# Editing an antibody against a Butyrivibrio sporulation protein

The target, a sporulation protein from Butyrivibrio (possibly one domain of it): MKEFSPIITIHGNKELYIENFKKIYELRNELVKIMTDESIVNIKGNNLYVEYMNDSDIKIIGNLSEVKLSEV

The starting antibody Fv, with heavy (HC) and light (LC) chains each numbered sequentially: VH: EVQLVESGGGLVQPGRSLRLSCTTSGFTFSDSLMSWFRQAPGKGLEWVGFIRNKGLRYTAEYAAFVKGRFTISRDDSRSIAYLQMTSLKPEDTAVYYCSRARDSIFIFEYWGQGTLVTVSS VL: DILMTQTPLSLSVTPGQPASISCKSSQSLLLARGIADLYWYLQKPGQSPQLLIYELSNRASGVPERFSGSGSGTDFTLKIRRVEAEDVGVYYCMQGKKAPLTFGQGTKVEIK

Predicted starting complex, target first:
Amino acid sequence: MKEFSPIITIHGNKELYIENFKKIYELRNELVKIMTDESIVNIKGNNLYVEYMNDSDIKIIGNLSEVKLSEV
Amino acid sequence: EVQLVESGGGLVQPGRSLRLSCTTSGFTFSDSLMSWFRQAPGKGLEWVGFIRNKGLRYTAEYAAFVKGRFTISRDDSRSIAYLQMTSLKPEDTAVYYCSRARDSIFIFEYWGQGTLVTVSS
Amino acid sequence: DILMTQTPLSLSVTPGQPASISCKSSQSLLLARGIADLYWYLQKPGQSPQLLIYELSNRASGVPERFSGSGSGTDFTLKIRRVEAEDVGVYYCMQGKKAPLTFGQGTKVEIK
């Protein structure tokens, strides 16, 4: 079965949207870690929370300060 | 030190209700996913359900056997998770455990000692 | 639902000898290369479950190095390099890929 590549979209410093994510590793006020099949998306900031989520997509909102991709 | 203590178990008749509590300390409860598991006497582990933290809007999921009879809730100010059980059946007889995940949704590193629920007439 | 099947269901081991427990899932648990949503727990007699291995091969805090996990997307193995008396109990695999979370039937490990 073919997995789709993750797509990360950032709007300003307030919203981050991930298509084709796998798992939420951490969800804290200042730190969110989202697993994809290619990387872990590390999101730092404050007042971070999930605006919506379905089986494959997730939207994080808040004040974003850093987005870093690290190895799975 | 991390602690989870289940309470509220006991002997109840079929069709009755019971509320279990999971009192916790030693970790940031408000960041945690809280899950209930059960183990019938002499049987294996079975997942009952979980409730997510505020960041995921406290959504909950349940095993199919619950069929709307159980409700998981939490009080972040008191660091307590609850399992409200209604319409209890003899097959619900089990030790009920609570556990929490911190760094991944389903890494359950710490468990309580369990509380026994016996459903019989 | 993802079915988890453990073999053997019972295992009797001489102290100091290796032990191996198999777990198979009805669906792939793969999250990424080398990472699967597969967990191992030990329940010692009279105790609550304790986490041994998370996400295929990572040892939980305080778990001795003699425990190792490995596998593919559907076939998983827990190995105990040299079994000690404190390792007796029932071992369970669990999948976390999709709710409902499901366990294998358990493998009882005894010292002979």

Every structure and binding effect here comes from computation, not from measurement.

## Round 1: HC G55L

HC Gly55, in CDR-H2, has a backbone hydrogen bond with target Val50. Provided G55L is present, the binder's hold on the target is predicted to tighten, and this variant becomes the incumbent, the best design so far.

Leucine keeps that bond and packs against target Leu27, Arg28, Asn29, Leu48 and Tyr49. Filling space that glycine leaves empty probably outweighs the loss of HC Leu56's contact with target Ile24.

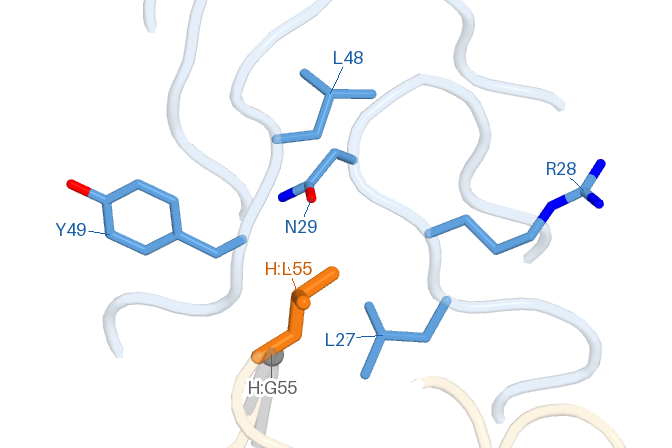
HC G55L beside target Leu27, Arg28, Asn29, Leu48 and Tyr49, with the old side chain gray, the new one orange and target residues blue. Only one of the repeated predictions is pictured each time, with dashes for its possible hydrogen bonds; the text goes by what most predictions agree on, which may be fewer bonds.

## Round 2: LC L31R

LC Leu31, in CDR-L1, rests on target Met35. Against the incumbent, the L31R variant loses heavily on predicted affinity and is dropped.

No reliable bound structure emerges, so the new contacts are unknown. A long, charged side chain may be a poor substitute for leucine against greasy methionine.

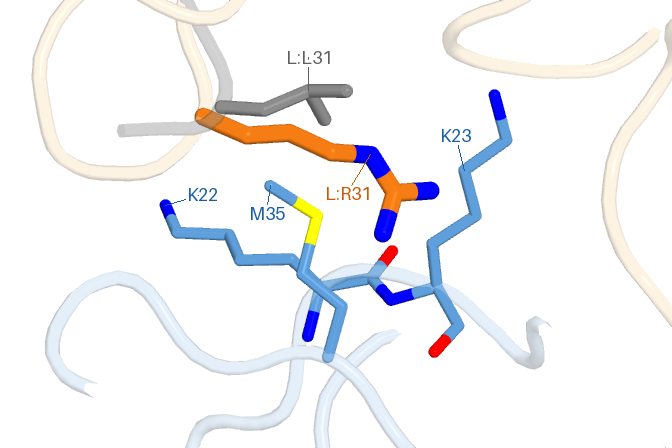
LC L31R laid onto the earlier design's pose, with target Lys22, Lys23 and Met35.

## Round 3: HC S104V

The side chain of HC Ser104, in CDR-H3, only grazes target Ile24 and Leu27. After S104V, the binder is expected to hold the target more loosely than the incumbent does, so serine stays.

Valine packs on Ile24 but not Leu27. The added contact doesn't explain the loss, though branching so close to the backbone may suit this loop poorly.

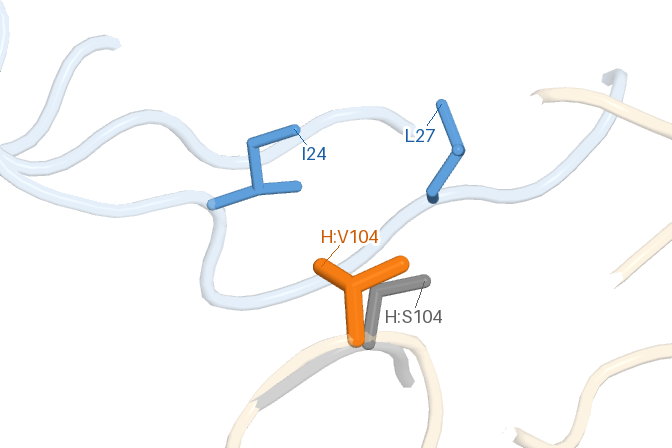
HC S104V with target Ile24 and Leu27.

## Round 4: HC L55Q

HC Leu55 lies against target Leu27, Arg28, Asn29, Leu48 and Tyr49. Within the binder, the L55Q change leaves computed affinity about the same, and the incumbent stands.

Glutamine gives up Leu48 but retains the other packing and the backbone bond with target Val50. Apparently this site can take a polar side chain.

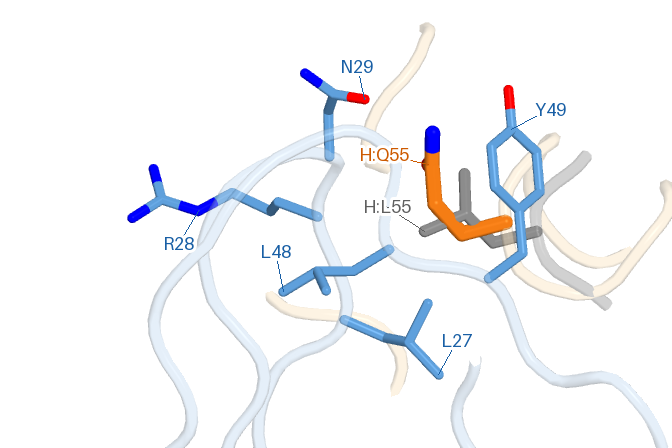
HC L55Q with target Leu27, Arg28, Asn29, Leu48 and Tyr49.

## Round 5: HC D103H

HC Asp103, in CDR-H3, presses against target Glu26, putting two negative charges together. With D103H present, the predicted hold is roughly unchanged, and the edit is not kept.

Histidine packs on target Glu26, Leu27 and Arg28 and hydrogen-bonds to the Leu27 backbone. That looks like better chemistry, and the contacts don't explain why it brings no clear gain.

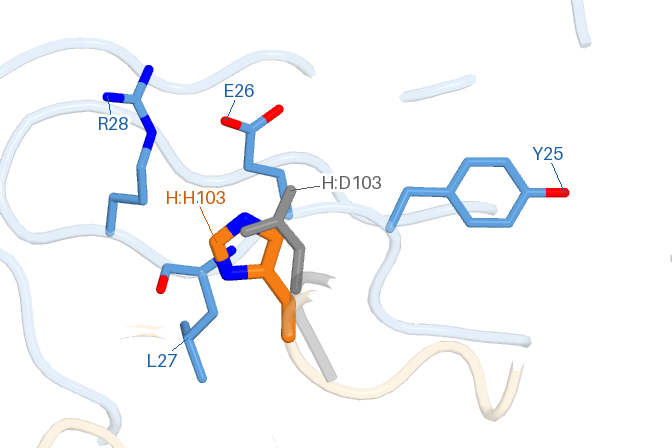
HC D103H with target Tyr25, Glu26, Leu27 and Arg28.

## Round 6: HC L55I

HC Leu55 covers the target patch formed by Leu27 to Asn29, Leu48 and Tyr49. Against the incumbent, the L55I variant roughly ties on modelled affinity, so leucine remains.

Like glutamine, isoleucine loses Leu48 while preserving the rest, including the backbone bond with target Val50. Packing on Leu48 seems dispensable.

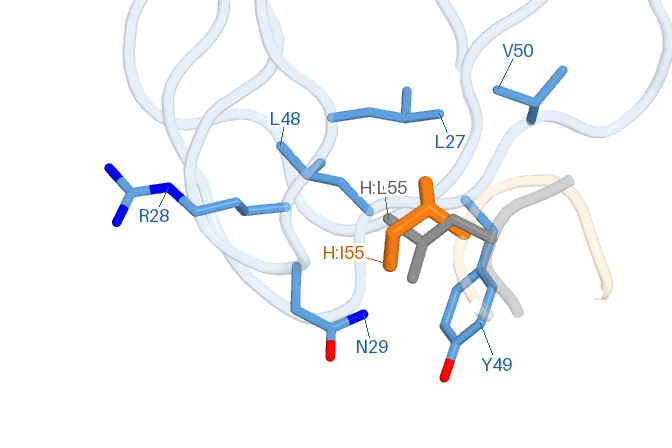
HC L55I with target Leu27, Arg28, Asn29, Leu48, Tyr49 and Val50.

## Round 7: LC L31A

LC Leu31 makes a hydrophobic contact with target Met35. After L31A, the binder is predicted to hold on far more loosely than the incumbent does, and the edit is discarded.

The complex cannot be modelled with confidence. Since small, neutral alanine also fares badly, arginine's charge is unlikely to be the whole story: leucine's own packing probably matters.

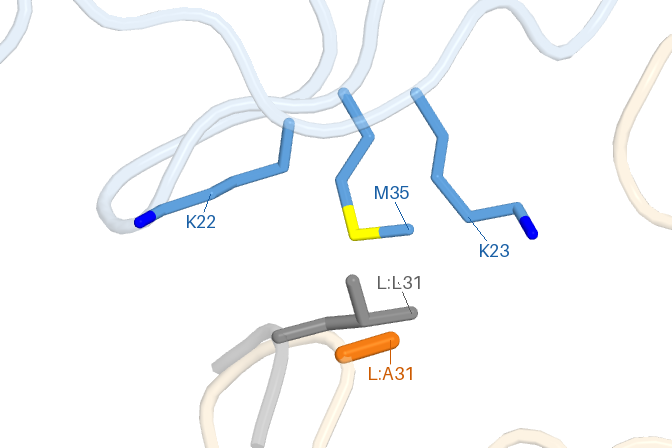
LC L31A with target Lys22, Lys23 and Met35.

## Round 8: HC L56R

HC Leu56, in CDR-H2, nestles against target Leu27, Val50 and Met53. The L56R change sharply decreases the binder's predicted affinity, so the incumbent stays.

The variant's placement on the target is too uncertain to read contacts from. All three of leucine's partners are hydrophobic, and burying a charge among them would likely be costly.

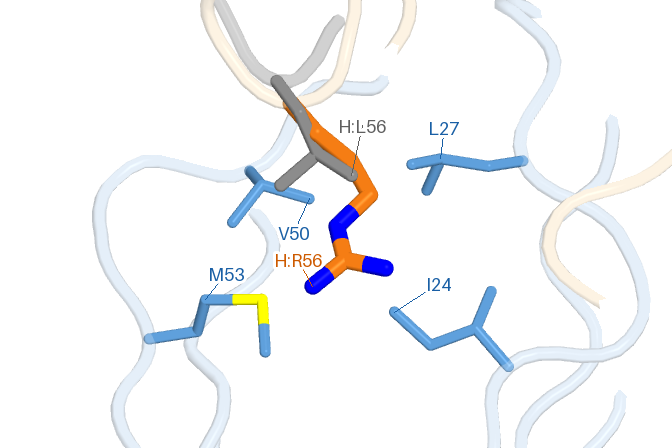
HC L56R with target Ile24, Leu27, Val50 and Met53.

## Round 9: LC A32Y

LC Ala32, in CDR-L1, sits against target Asp37. Provided A32Y is present, the hold is expected to loosen, and alanine is retained.

Tyrosine spreads over target Met35, Asp37, Glu38 and Val72, but LC Ile35 loses its packing on Met35. The large ring may be displacing a useful neighbor, so its wider reach does not pay off.

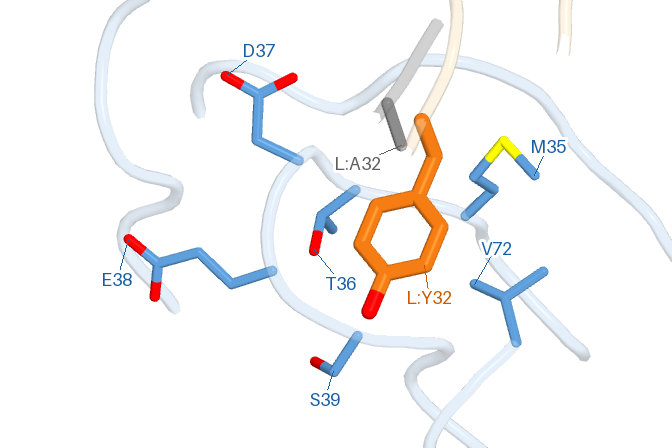
LC A32Y with target Met35, Thr36, Asp37, Glu38, Ser39 and Val72.

## Round 10: HC S104F

HC Ser104 makes only glancing side-chain contact with target Ile24 and Leu27. Against the incumbent, the S104F variant wins on predicted affinity and takes its place.

Phenylalanine packs on both residues, where valine managed only Ile24. The likely lesson is that hydrophobicity alone is insufficient here: the side chain needs the reach to span the pair.

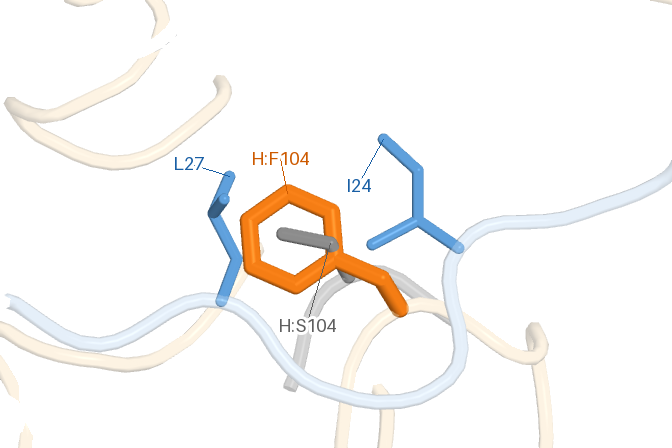
HC S104F with target Ile24 and Leu27.

## Round 11: HC I105F

HC Ile105, in CDR-H3, packs on target Lys23 and Tyr25 and has a backbone hydrogen bond to Lys23. After I105F, the modelled binder holds on more loosely than the incumbent does, so isoleucine stays.

The hydrogen bond and Tyr25 contact survive, but the packing on Lys23 goes. A flat ring probably fits between these two side chains less well than compact isoleucine.

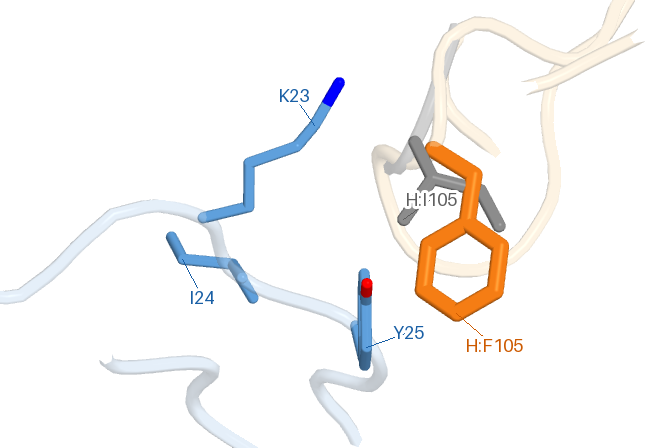
HC I105F with target Lys23, Ile24 and Tyr25.

## Round 12: HC R102D

HC Arg102, in CDR-H3, has no consistent contact with the target in the incumbent. The R102D change greatly decreases computed affinity and is set aside.

Aspartate does form a salt bridge with target Arg28, but HC Asn53 loses its hydrogen bond to the target Leu27 backbone. Perhaps the new pairing shifts the loops, or arginine was supporting their shape. An attractive charge pair cannot be judged in isolation.

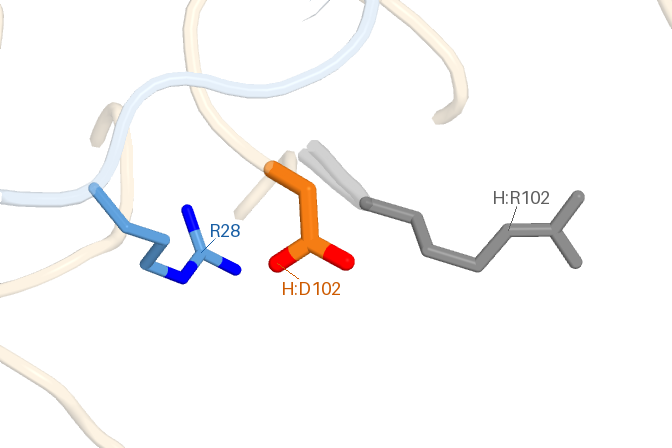
HC R102D with target Arg28.

## Round 13: HC L55N

HC Leu55 packs on target Leu27, Arg28, Asn29, Leu48 and Tyr49, with a backbone bond to Val50. With L55N present, the hold is predicted to tighten, making this the new incumbent.

Asparagine keeps the Val50 bond and the packing on Leu27 and Arg28, and adds hydrogen bonds to Asn29 and the Leu48 backbone. These seem to outweigh losing the Tyr49 packing and HC Arg57's bond to the Val50 backbone. Glutamine, one carbon longer, made neither new bond, suggesting that the amide must sit at just this distance.

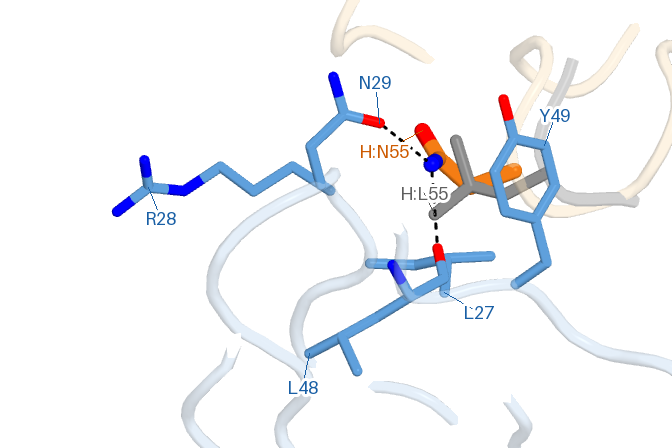
HC L55N with target Leu27, Arg28, Asn29, Leu48 and Tyr49.

## Round 14: LC L31I

LC Leu31 still leans on target Met35. Against the incumbent, the L31I variant loses on predicted affinity and is not carried forward.

Isoleucine merely brushes target Lys22, Lys23, Tyr25, Met35, Thr36 and Asp37. It is the same size as leucine but branches earlier, so shape appears to matter. Its setback is milder than those of arginine and alanine, consistent with a partial fit.

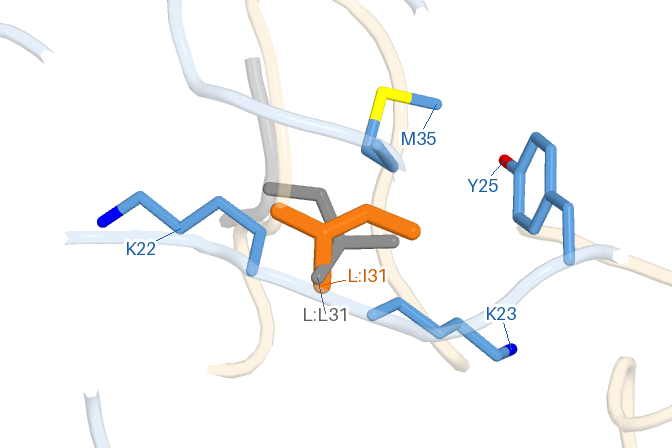
LC L31I with target Lys22, Lys23, Tyr25 and Met35.

## Round 15: HC R52Y

HC Arg52, in CDR-H2, has only a faint contact with target Met53. After R52Y, the binder is expected to hold on more tightly than the incumbent does, and the edit is adopted.

Tyrosine's contact with Met53 is just as faint. Elsewhere, HC Phe104 gains packing on target Tyr25 and HC Phe106 on target Lys23, while LC Glu55 loses its salt bridge with Lys23. The benefit is probably indirect, perhaps through a resettling of CDR-H3.

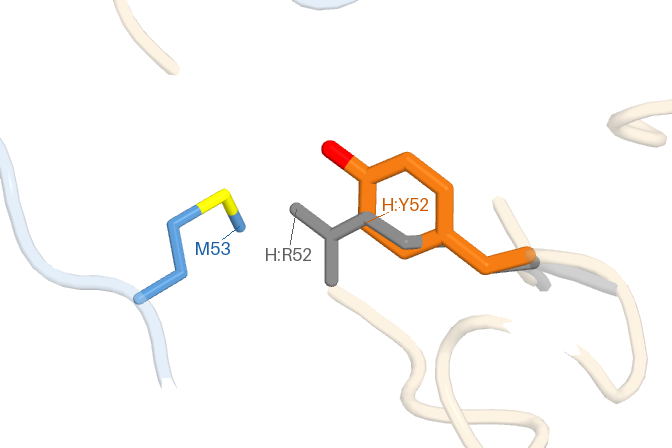
HC R52Y with target Met53.

## Round 16: HC D103H

In the current incumbent, HC Asp103 still lies near the like charge of target Glu26. The D103H change leaves predicted affinity essentially unaltered, so aspartate stays.

This time histidine only skims target Tyr25 and Glu26, and HC Phe104 loses its packing on Tyr25. Any relief of repulsion may be offset by that loss, though the earlier tie suggests the repulsion costs little anyway.

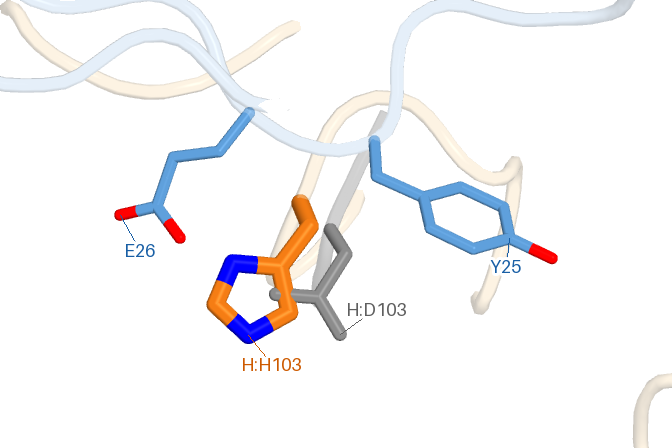
HC D103H with target Tyr25 and Glu26.

## The final design

The best design overall comes from round 15 and carries HC R52Y/G55N/S104F, with the LC unchanged. It is predicted to bind far better than the starting antibody, and its interface is modelled with confidence.

Its sequence: VH: EVQLVESGGGLVQPGRSLRLSCTTSGFTFSDSLMSWFRQAPGKGLEWVGFIYNKNLRYTAEYAAFVKGRFTISRDDSRSIAYLQMTSLKPEDTAVYYCSRARDFIFIFEYWGQGTLVTVSS VL: DILMTQTPLSLSVTPGQPASISCKSSQSLLLARGIADLYWYLQKPGQSPQLLIYELSNRASGVPERFSGSGSGTDFTLKIRRVEAEDVGVYYCMQGKKAPLTFGQGTKVEIK

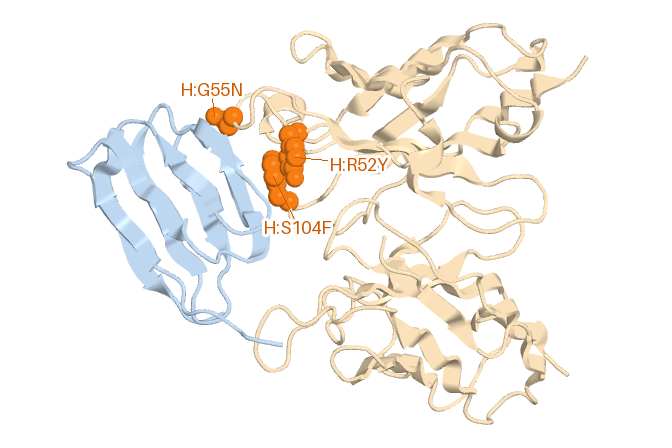
The whole final complex, with the target pale blue, the binder pale orange and side chains that differ from the start as orange spheres.

## What this target wants

In CDR-H2, the predictions favor asparagine at HC 55, short enough to hydrogen-bond with target Asn29 and the Leu48 backbone while its own backbone pairs with Val50. Beside it, they favor hydrophobic HC Leu56 on target Leu27, Val50 and Met53, and an intact bond from HC Asn53 to the Leu27 backbone. Tyrosine is preferred to arginine at HC 52, apparently for indirect reasons.

In CDR-H3, they favor a large aromatic at HC 104, spanning target Ile24, Tyr25 and Leu27, followed by compact HC Ile105 on Tyr25. HC 103 accepts aspartate or histidine about equally.

On the LC, they favor leucine specifically at position 31, against target Met35, and a small residue at 32 that leaves room for LC Ile35. The final model also has LC Asp37 and Tyr39 bonding to target Lys23, and LC Glu55 to target Tyr25, though no edit tests those positions.

The predictions argue against arginine at hydrophobic contacts (HC 56, LC 31), valine at HC 104 and a ring at HC 105. They also warn against new contacts that come at the expense of established ones, as with tyrosine at LC 32 and aspartate at HC 102.